# Recognition of a DUF2949 protein by a nanobody

A surface that mixes hydrophobic side chains with carboxylates poses a double problem: a binder must cover the former without leaving the latter short of water or polar partners. The site considered here, on the helices and loops of a DUF2949 domain-containing protein from Cyanophyceae, is such a surface.

Target sequence: MPSQRQKQLIEFLQTELAVSSEAIAMGLRKAGQTTNLLPMALWQYGLVSTEQLSQIFDWLEEFGPAAP

Starting nanobody: QVQLQESGGGLVQAGGSLRLSCAASGNISNILRMGWYRQAPGKERELVASIMLGGYTKYADSVKGRFTISRDNAKNTVYLQMNSLKPEDTAVYYCAAIDAEGFVNWFLDGELYRYWGQGTQVTVSS

The two are predicted to dock like this:
């Protein structure tokens, strides 16, 4: 489900990358409240570094397609 | 719209080396990440290596220390240097890319990489 994948991404950001709840909230606002644009919005607005964006993509590659 | 063209595949004896190239063309200004996947007959496609804008790389455990991914930004080309090749490396190798525009989103269709090449065969004989 999309909400489950969104929750998993947000948990990764908070726990592994130490991205604050405030930064995530701002990223979601800039992404039009869609989590599918969140990594790009965070990076685009300087809320995560290029290295952190690479770590997000590394995680997405390991996670793979959505688990039902 | 991005087109990816692989080259450099072929037949090589175990212990040998090959260098794969992937040239990107089209609307390439926003390519953030490129990677190599491979698929052997009867097996699922698997990530081999990827490279991010800024030079950050990732490798599958099975190729770590033997393969090196690199990028020439001026030529919009990604390379995979494959050393110490083994018969189990035999597969079709595919280049893939993620861009920021018109992108495939992991949440929408489960595919992180939207653009794919046609593949190049690598065969490692014992």
């Amino acid at each position: 489900m999309p909400s489950q994948r969104q929750k998993q991404l947000i948990e990764f950001l908070q726990t592994e990358l130490a991205v604050s709840s405030e930064a995530i909230a701002m990223g979601l606002r800039k992404a039009g409240q869609t989590t599918n644009l969140l990594p790009m919005a965070l990076w685009q607005y300087g809320l995560v570094s290029t290295e952190q964006l690479s770590q997000i993509f590394d995680w997405l590659e390991e996670f793979g397609p959505a688990a039902p | 719209q991005v087109q990816l063209q692989e080259s450099g595949g072929g037949l090589v004896q175990a212990g040998g080396s090959l260098r794969l190239s992937c040239a990107a063309s089209g609307n390439i200004s926003n390519i953030l990440r490129m990677g190599w996947y491979r698929q052997a007959p009867g097996k699922e496609r698997e990530l081999v290596a990827s490279i991010m804008l800024g030079g950050y790389t990732k490798y599958a455990d099975s190729v770590k220390g033997r393969f090196t991914i690199s990028r020439d930004n001026a030529k919009n080309t990604v390379y995979l240097q494959m050393n110490s090749l083994k018969p189990e490396d035999t597969a079709v190798y595919y280049c893939a890319a993620i861009d920021a525009e018109g992108f495939v989103n992991w949440f929408l269709d489960g595919e992180l990489y939207r653009y794919w090449g046609q593949g190049t065969q690598v065969t490692v004989s014992s």

At the outset, the binder's CDR1 and CDR2 loops mainly face the helical stretch from target Thr50 to Glu62, while CDR3 also reaches target Arg5 and Leu37. Numbering is sequential along each chain and follows no antibody scheme. Each step is compared with the parent sequence, the best design so far. All structures and binding effects come from computation, not measurement.

## Step 1: A100G and F103L

With A100G and F103L, the binder is predicted to grip the target about as well as before. Binder position 100 only grazes the target in either form. Leu103 keeps the phenylalanine's contact with target Leu37 and adds Met40 and Phe57, but binder Arg33 loses its hydrogen bond to target Ser54. Gains and losses may cancel, and the parent sequence stands.

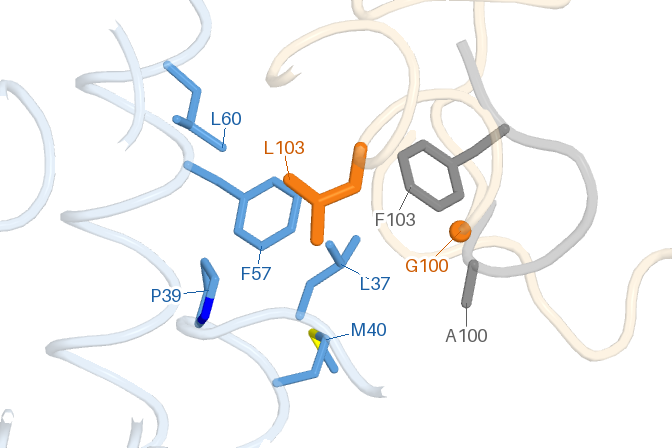
F103L and A100G near target Leu37, Met40 and Phe57, with the old binder laid onto the new pose, old side chains gray, new ones orange and target residues blue. The close-ups each come from a single predicted structure, whose polar contacts are dashed; a bond that most other predictions lack is treated as absent in the text.

## Step 2: L32V and W106Y

The modelled interface after L32V and W106Y is plausibly as stable as before. Binder position 32 trades target Met40 and Trp43 for Phe57. Tyr106 still meets target Arg5 and Leu60, but lacks the tryptophan's contacts with Trp59 and Phe63 and its backbone hydrogen bond to Arg5. The contacts do not explain this tolerance. Neither change is kept.

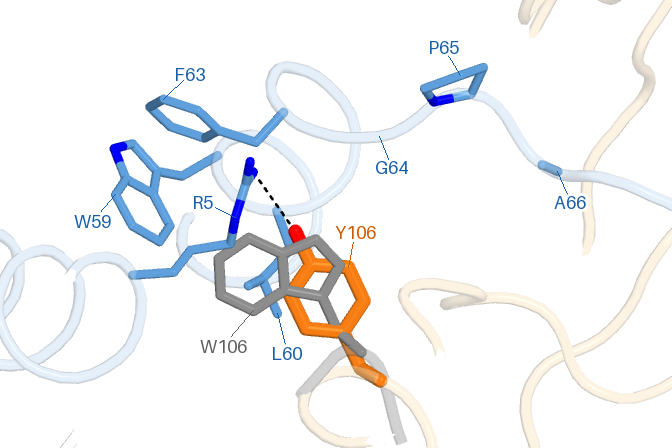
W106Y beside target Arg5, Trp59, Leu60 and Phe63.

## Step 3: R33N, M52Q and I98F

R33N, M52Q and I98F are predicted to render the binder far less potent. In the parent sequence, Arg33 forms salt bridges with target Asp58 and Glu61, and all three replaced residues lie against target Phe57. The variant cannot be placed reliably, so lost charge pairing and disturbed packing are only inferences. It is set aside.

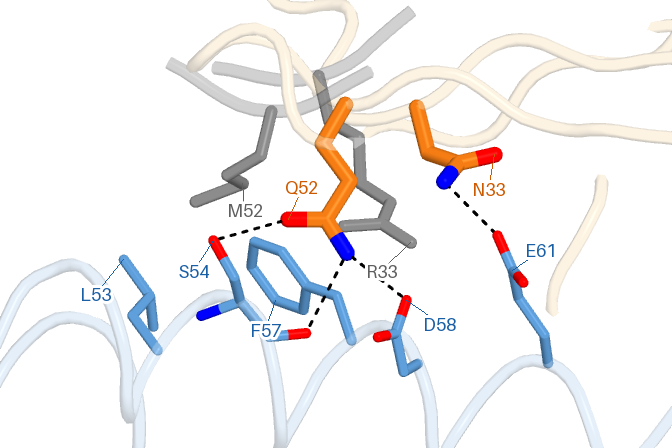
M52Q and R33N near target Ser54, Phe57, Asp58 and Glu61.

## Step 4: R33Q, Y56N and G110E

Introducing R33Q, Y56N and G110E is expected to lower binding sharply, and the parent sequence stays. The binder gives up its Arg33 charge and the Tyr56 ring that covers target Thr50, Glu51 and Ser54. A carboxylate also replaces Gly110, which skims target Arg5 and Pro65. A more negative binder may suit this acidic site poorly, though no dependable structure emerges.

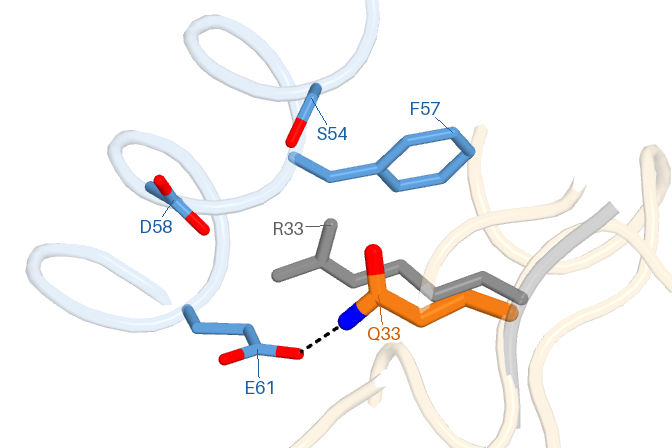
R33Q beside target Ser54, Phe57, Asp58 and Glu61.

## Step 5: R33Y, L53H and F107L

With R33Y, L53H and F107L installed, the design is predicted to be a far inferior binder and is dropped. Besides removing the Arg33 charge, the changes alter binder Leu53, against target Trp43, and binder Phe107, against target Arg5, Gln6 and Leu9. The new binding geometry is uncertain, and no single change can be blamed.

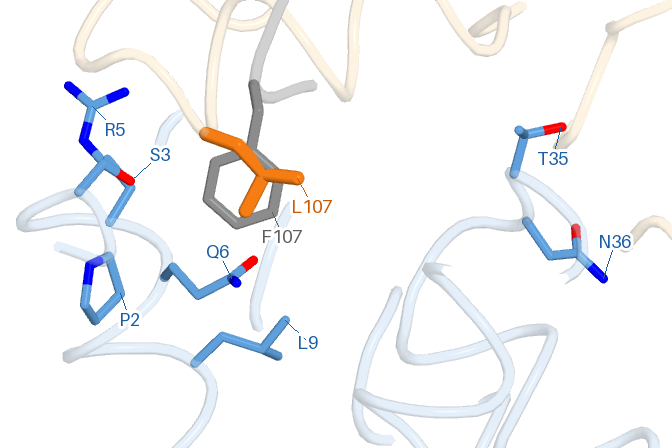
F107L near target Arg5, Gln6, Leu9 and Asn36.

## Step 6: K58R and F107S

Computationally, the binder carrying K58R and F107S binds more favorably than the parent sequence. Arg58 keeps the lysine's salt bridge to target Glu61 and lies along Asp58 and Glu62. The small Ser107 gives up nearly all of the phenylalanine's contacts, while binder Leu108 settles against target Arg5 and Gln6, and binder Trp106 leaves Arg5 for target Asn36. Either the arginine or this CDR3 repacking could supply the gain. Both changes are carried forward.

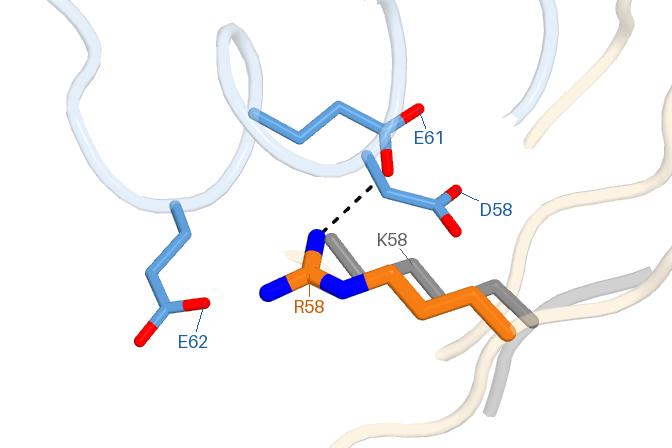
K58R beside target Asp58, Glu61 and Glu62.

## Step 7: Y56E, L108F and Y113L

With Y56E, L108F and Y113L, the predicted grip is far worse, and the parent sequence is retained. Glu56 would bring negative charge near target Glu51, Phe108 enlarges a residue fitted against target Arg5 and Asn36, and Leu113 lacks the tyrosine's capacity to hydrogen-bond to target Glu61. Each is a possible liability, but the variant has no trustworthy placement.

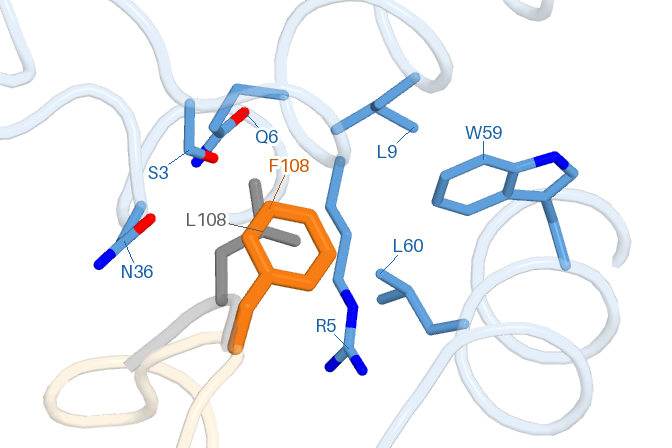
L108F near target Arg5, Gln6, Leu9 and Asn36.

## Step 8: W106Q and Y113F

After W106Q and Y113F, the modelled interface is plausibly far less stable. Binder Trp106 rests on target Asn36 and Leu60, whereas glutamine merely brushes Asn36. Phe113 stays against target Glu61 but loses the hydrogen bond. Reduced nonpolar burial and the missing hydroxyl may both contribute. Neither change is adopted.

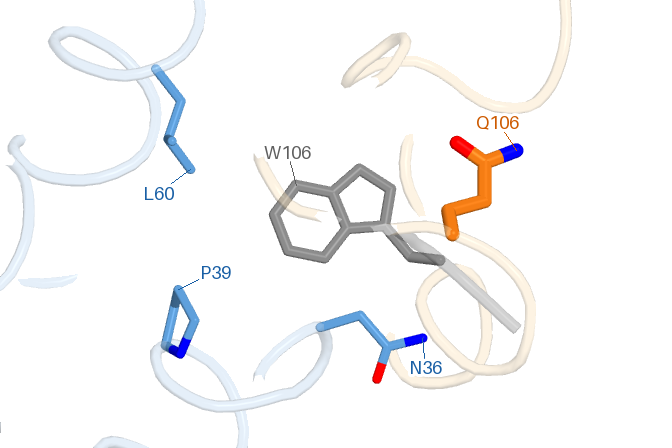
W106Q beside target Asn36, Pro39 and Leu60.

## Step 9: I98V and W106F

By prediction, I98V and W106F may render the binder less potent, so the parent sequence stays. Val98 preserves the isoleucine's contact with target Phe57, while Phe106 holds target Leu60 but loses Asn36. Both side chains are smaller than those they replace and perhaps fill the interface less completely.

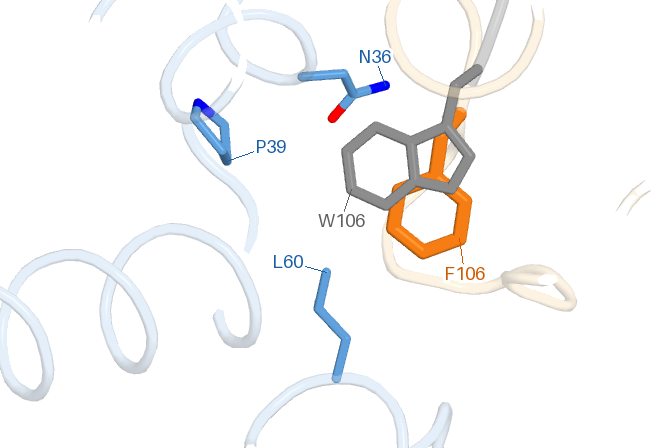
W106F beside target Asn36, Pro39 and Leu60.

## Step 10: R58K, L108Y and L112F

Introducing R58K, L108Y and L112F is expected to lower binding greatly. Lys58 recovers its original contacts, Tyr108 extends to target Leu9 and Thr35, and Phe112 adds target Glu61. However, binder Ile98 parts from target Phe57, and binder Arg33 loses a hydrogen bond to target Ser54. The larger rings may make their contacts at the expense of the surrounding fit. The changes are discarded.

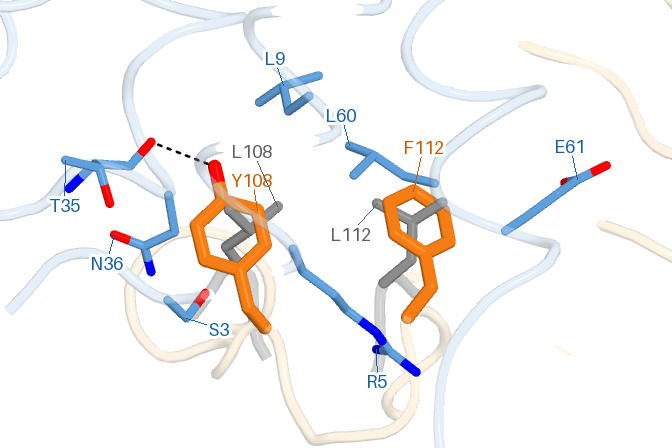
L108Y and L112F near target Arg5, Leu9, Thr35, Leu60 and Glu61.

## Step 11: R33L and L108S

With R33L and L108S installed, the design is computed to be a much inferior binder and is not kept. Leucine cannot reproduce the arginine's salt bridges to target Asp58 and Glu61, and serine offers less surface than Leu108 to target Arg5, Gln6 and Asn36. These explanations remain tentative because the variant's orientation is unresolved.

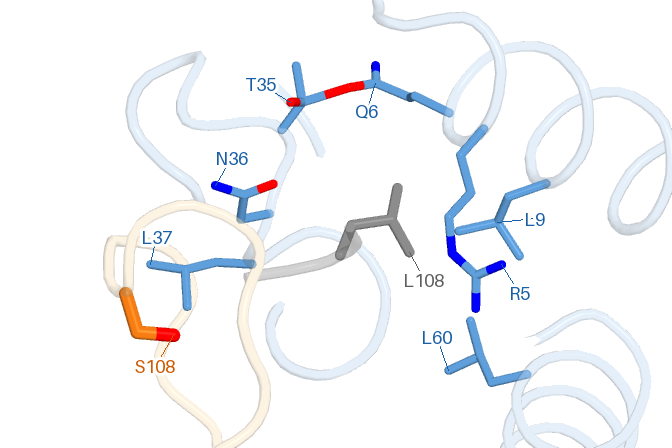
L108S near target Arg5, Gln6 and Asn36, with the variant laid onto the earlier design's pose.

## Step 12: L53I and E111W

Computationally, the binder carrying L53I and E111W compares favorably with the parent sequence. Ile53 sits against target Trp43 and Thr50, which the leucine by now only grazes. Where Glu111 has no lasting contact, Trp111 lies along the target's tail from Pro65 to Pro68, and binder Trp116 also meets Pro68. Aromatic faces pair well with proline rings, although the snugger isoleucine may share the credit. Both changes enter the parent sequence.

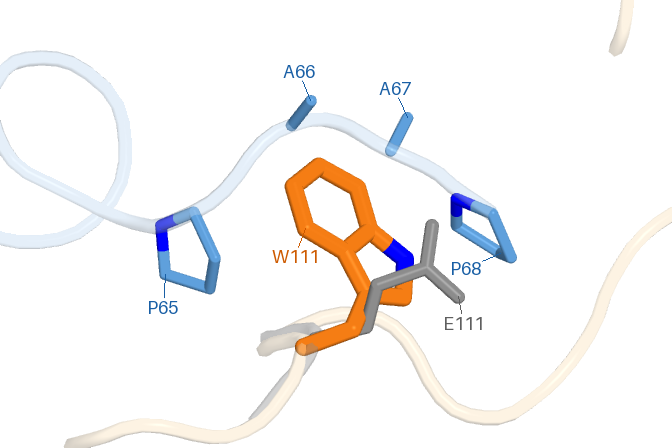
E111W beside target Pro65, Ala66, Ala67 and Pro68.

## Step 13: R33K and L112F

With R33K and L112F, the binder is predicted to grip far worse. Lys33 retains the salt bridges to target Asp58 and Glu61 but loses the arginine's hydrogen bonds to Ser54. Phe112 adds contact with target Glu61, while binder Ser50 loses its hydrogen bond to that residue. Charge alone may be insufficient at position 33, or the ring at 112 may be disruptive. The parent sequence stands.

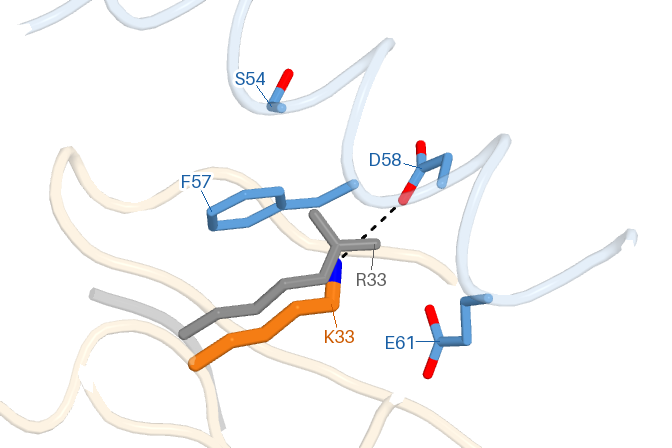
R33K beside target Ser54, Phe57, Asp58 and Glu61.

## Step 14: F103V, V104L and S107F

The modelled interface after F103V, V104L and S107F is plausibly more stable, and all three changes are kept. The binder shifts: position 103 exchanges target Met40 for Leu37, which the previously idle position 104 also reaches. Unlike the serine, Phe107 engages target Arg5, Gln6, Leu9 and Pro39. Binder Trp106 regains target Arg5 and Trp59, although binder Arg33 loses its hydrogen bonds to target Ser54.

Broader nonpolar coverage may explain the gain. Since Phe107 is removed in one favorable step and restored in another, its value probably depends on its neighbors.

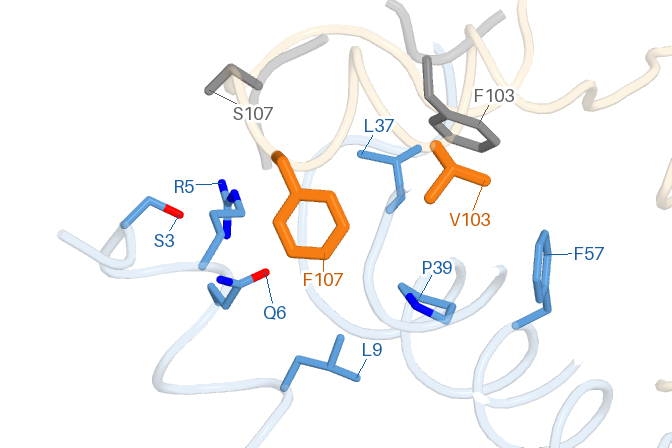
F103V and S107F near target Arg5, Leu9, Leu37 and Phe57, with the old binder laid onto the new pose.

## Step 15: W106F, W111E and L112F

W106F, W111E and L112F are predicted to leave the binder far less potent. Phe106 loses the tryptophan's hydrogen bond to the target Leu60 backbone, and Glu111 lets go of the target's tail. Phe112 lacks the leucine's backbone pairing with target Pro65 and Ala66, and binder Tyr113 loses its own pairing with Ala66. Release of the tail is a likely cause, and the changes are dropped.

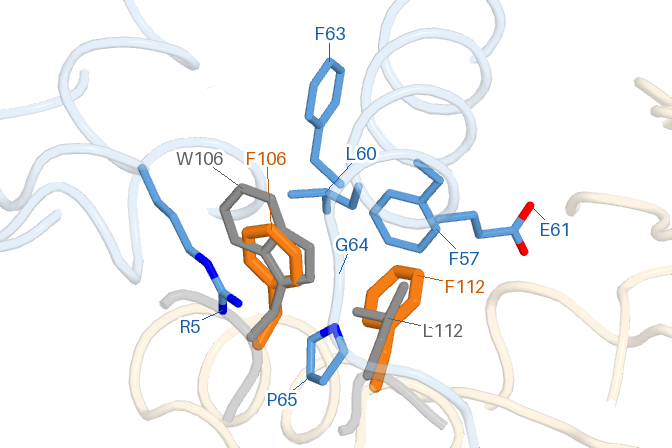
W106F and L112F near target Arg5, Phe57, Leu60, Glu61 and Pro65.

## Step 16: R58K and Y113T

Introducing R58K and Y113T is expected to lower binding. Lys58 forms a salt bridge with target Asp58 in place of the arginine's bridges to Glu61 and Glu62. Thr113 keeps none of the tyrosine's contacts with target Glu61 and Ala66. Binder Arg33 recovers its hydrogen bonds to target Ser54, apparently without making up the loss. The parent sequence is retained.

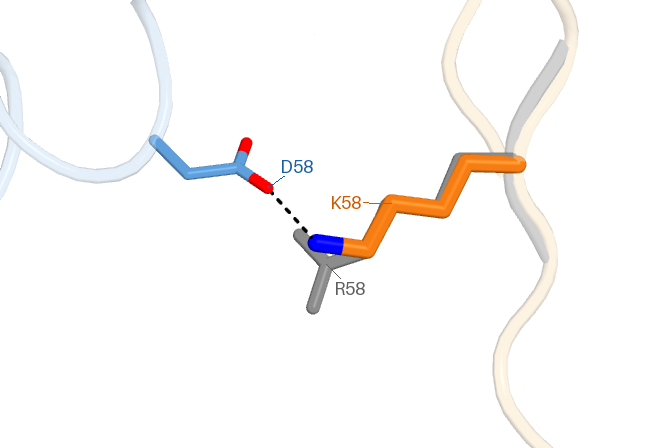
R58K beside target Asp58, with the old binder laid onto the new pose.

## What this target wants from a binder

The best design is that of step 14, predicted to bind far better than the start, with a confidently modelled interface. It carries L53I, K58R, F103V, V104L and E111W, with Phe107 restored.

Final sequence: QVQLQESGGGLVQAGGSLRLSCAASGNISNILRMGWYRQAPGKERELVASIMIGGYTRYADSVKGRFTISRDNAKNTVYLQMNSLKPEDTAVYYCAAIDAEGVLNWFLDGWLYRYWGQGTQVTVSS

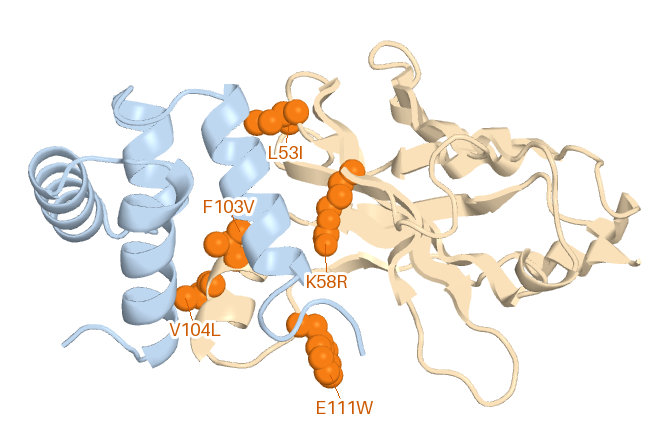
The final complex, with the target pale blue, the binder pale orange and side chains that differ from the start as orange spheres.

The predictions favor arginines at binder positions 33 and 58 facing target Asp58, Glu61 and Glu62, supported by hydrogen bonds from binder Ser50 and Tyr113. Beside this polar network, they favor nonpolar binder residues: Leu32, Met52, Ile98 and Val103 around target Phe57, Ile53 on target Trp43, and Leu104 on target Leu37.

Binder aromatics cover the flanks, with Tyr56 over target Thr50 and Glu51, Trp106 on target Trp59 and Leu60, and, in this arrangement of CDR3, Phe107 by target Leu9. The target's proline-rich tail is held by binder Trp111 and by backbone hydrogen bonds from Leu112 and Tyr113.

The predictions disfavor designs that replace binder Arg33, Tyr56 or Tyr113, or that put phenylalanine at 112, an aromatic ring at 108, or glutamine or phenylalanine at 106, where tyrosine is tolerated in the starting design. Every change is tested alongside others, so these preferences for individual positions remain inferences.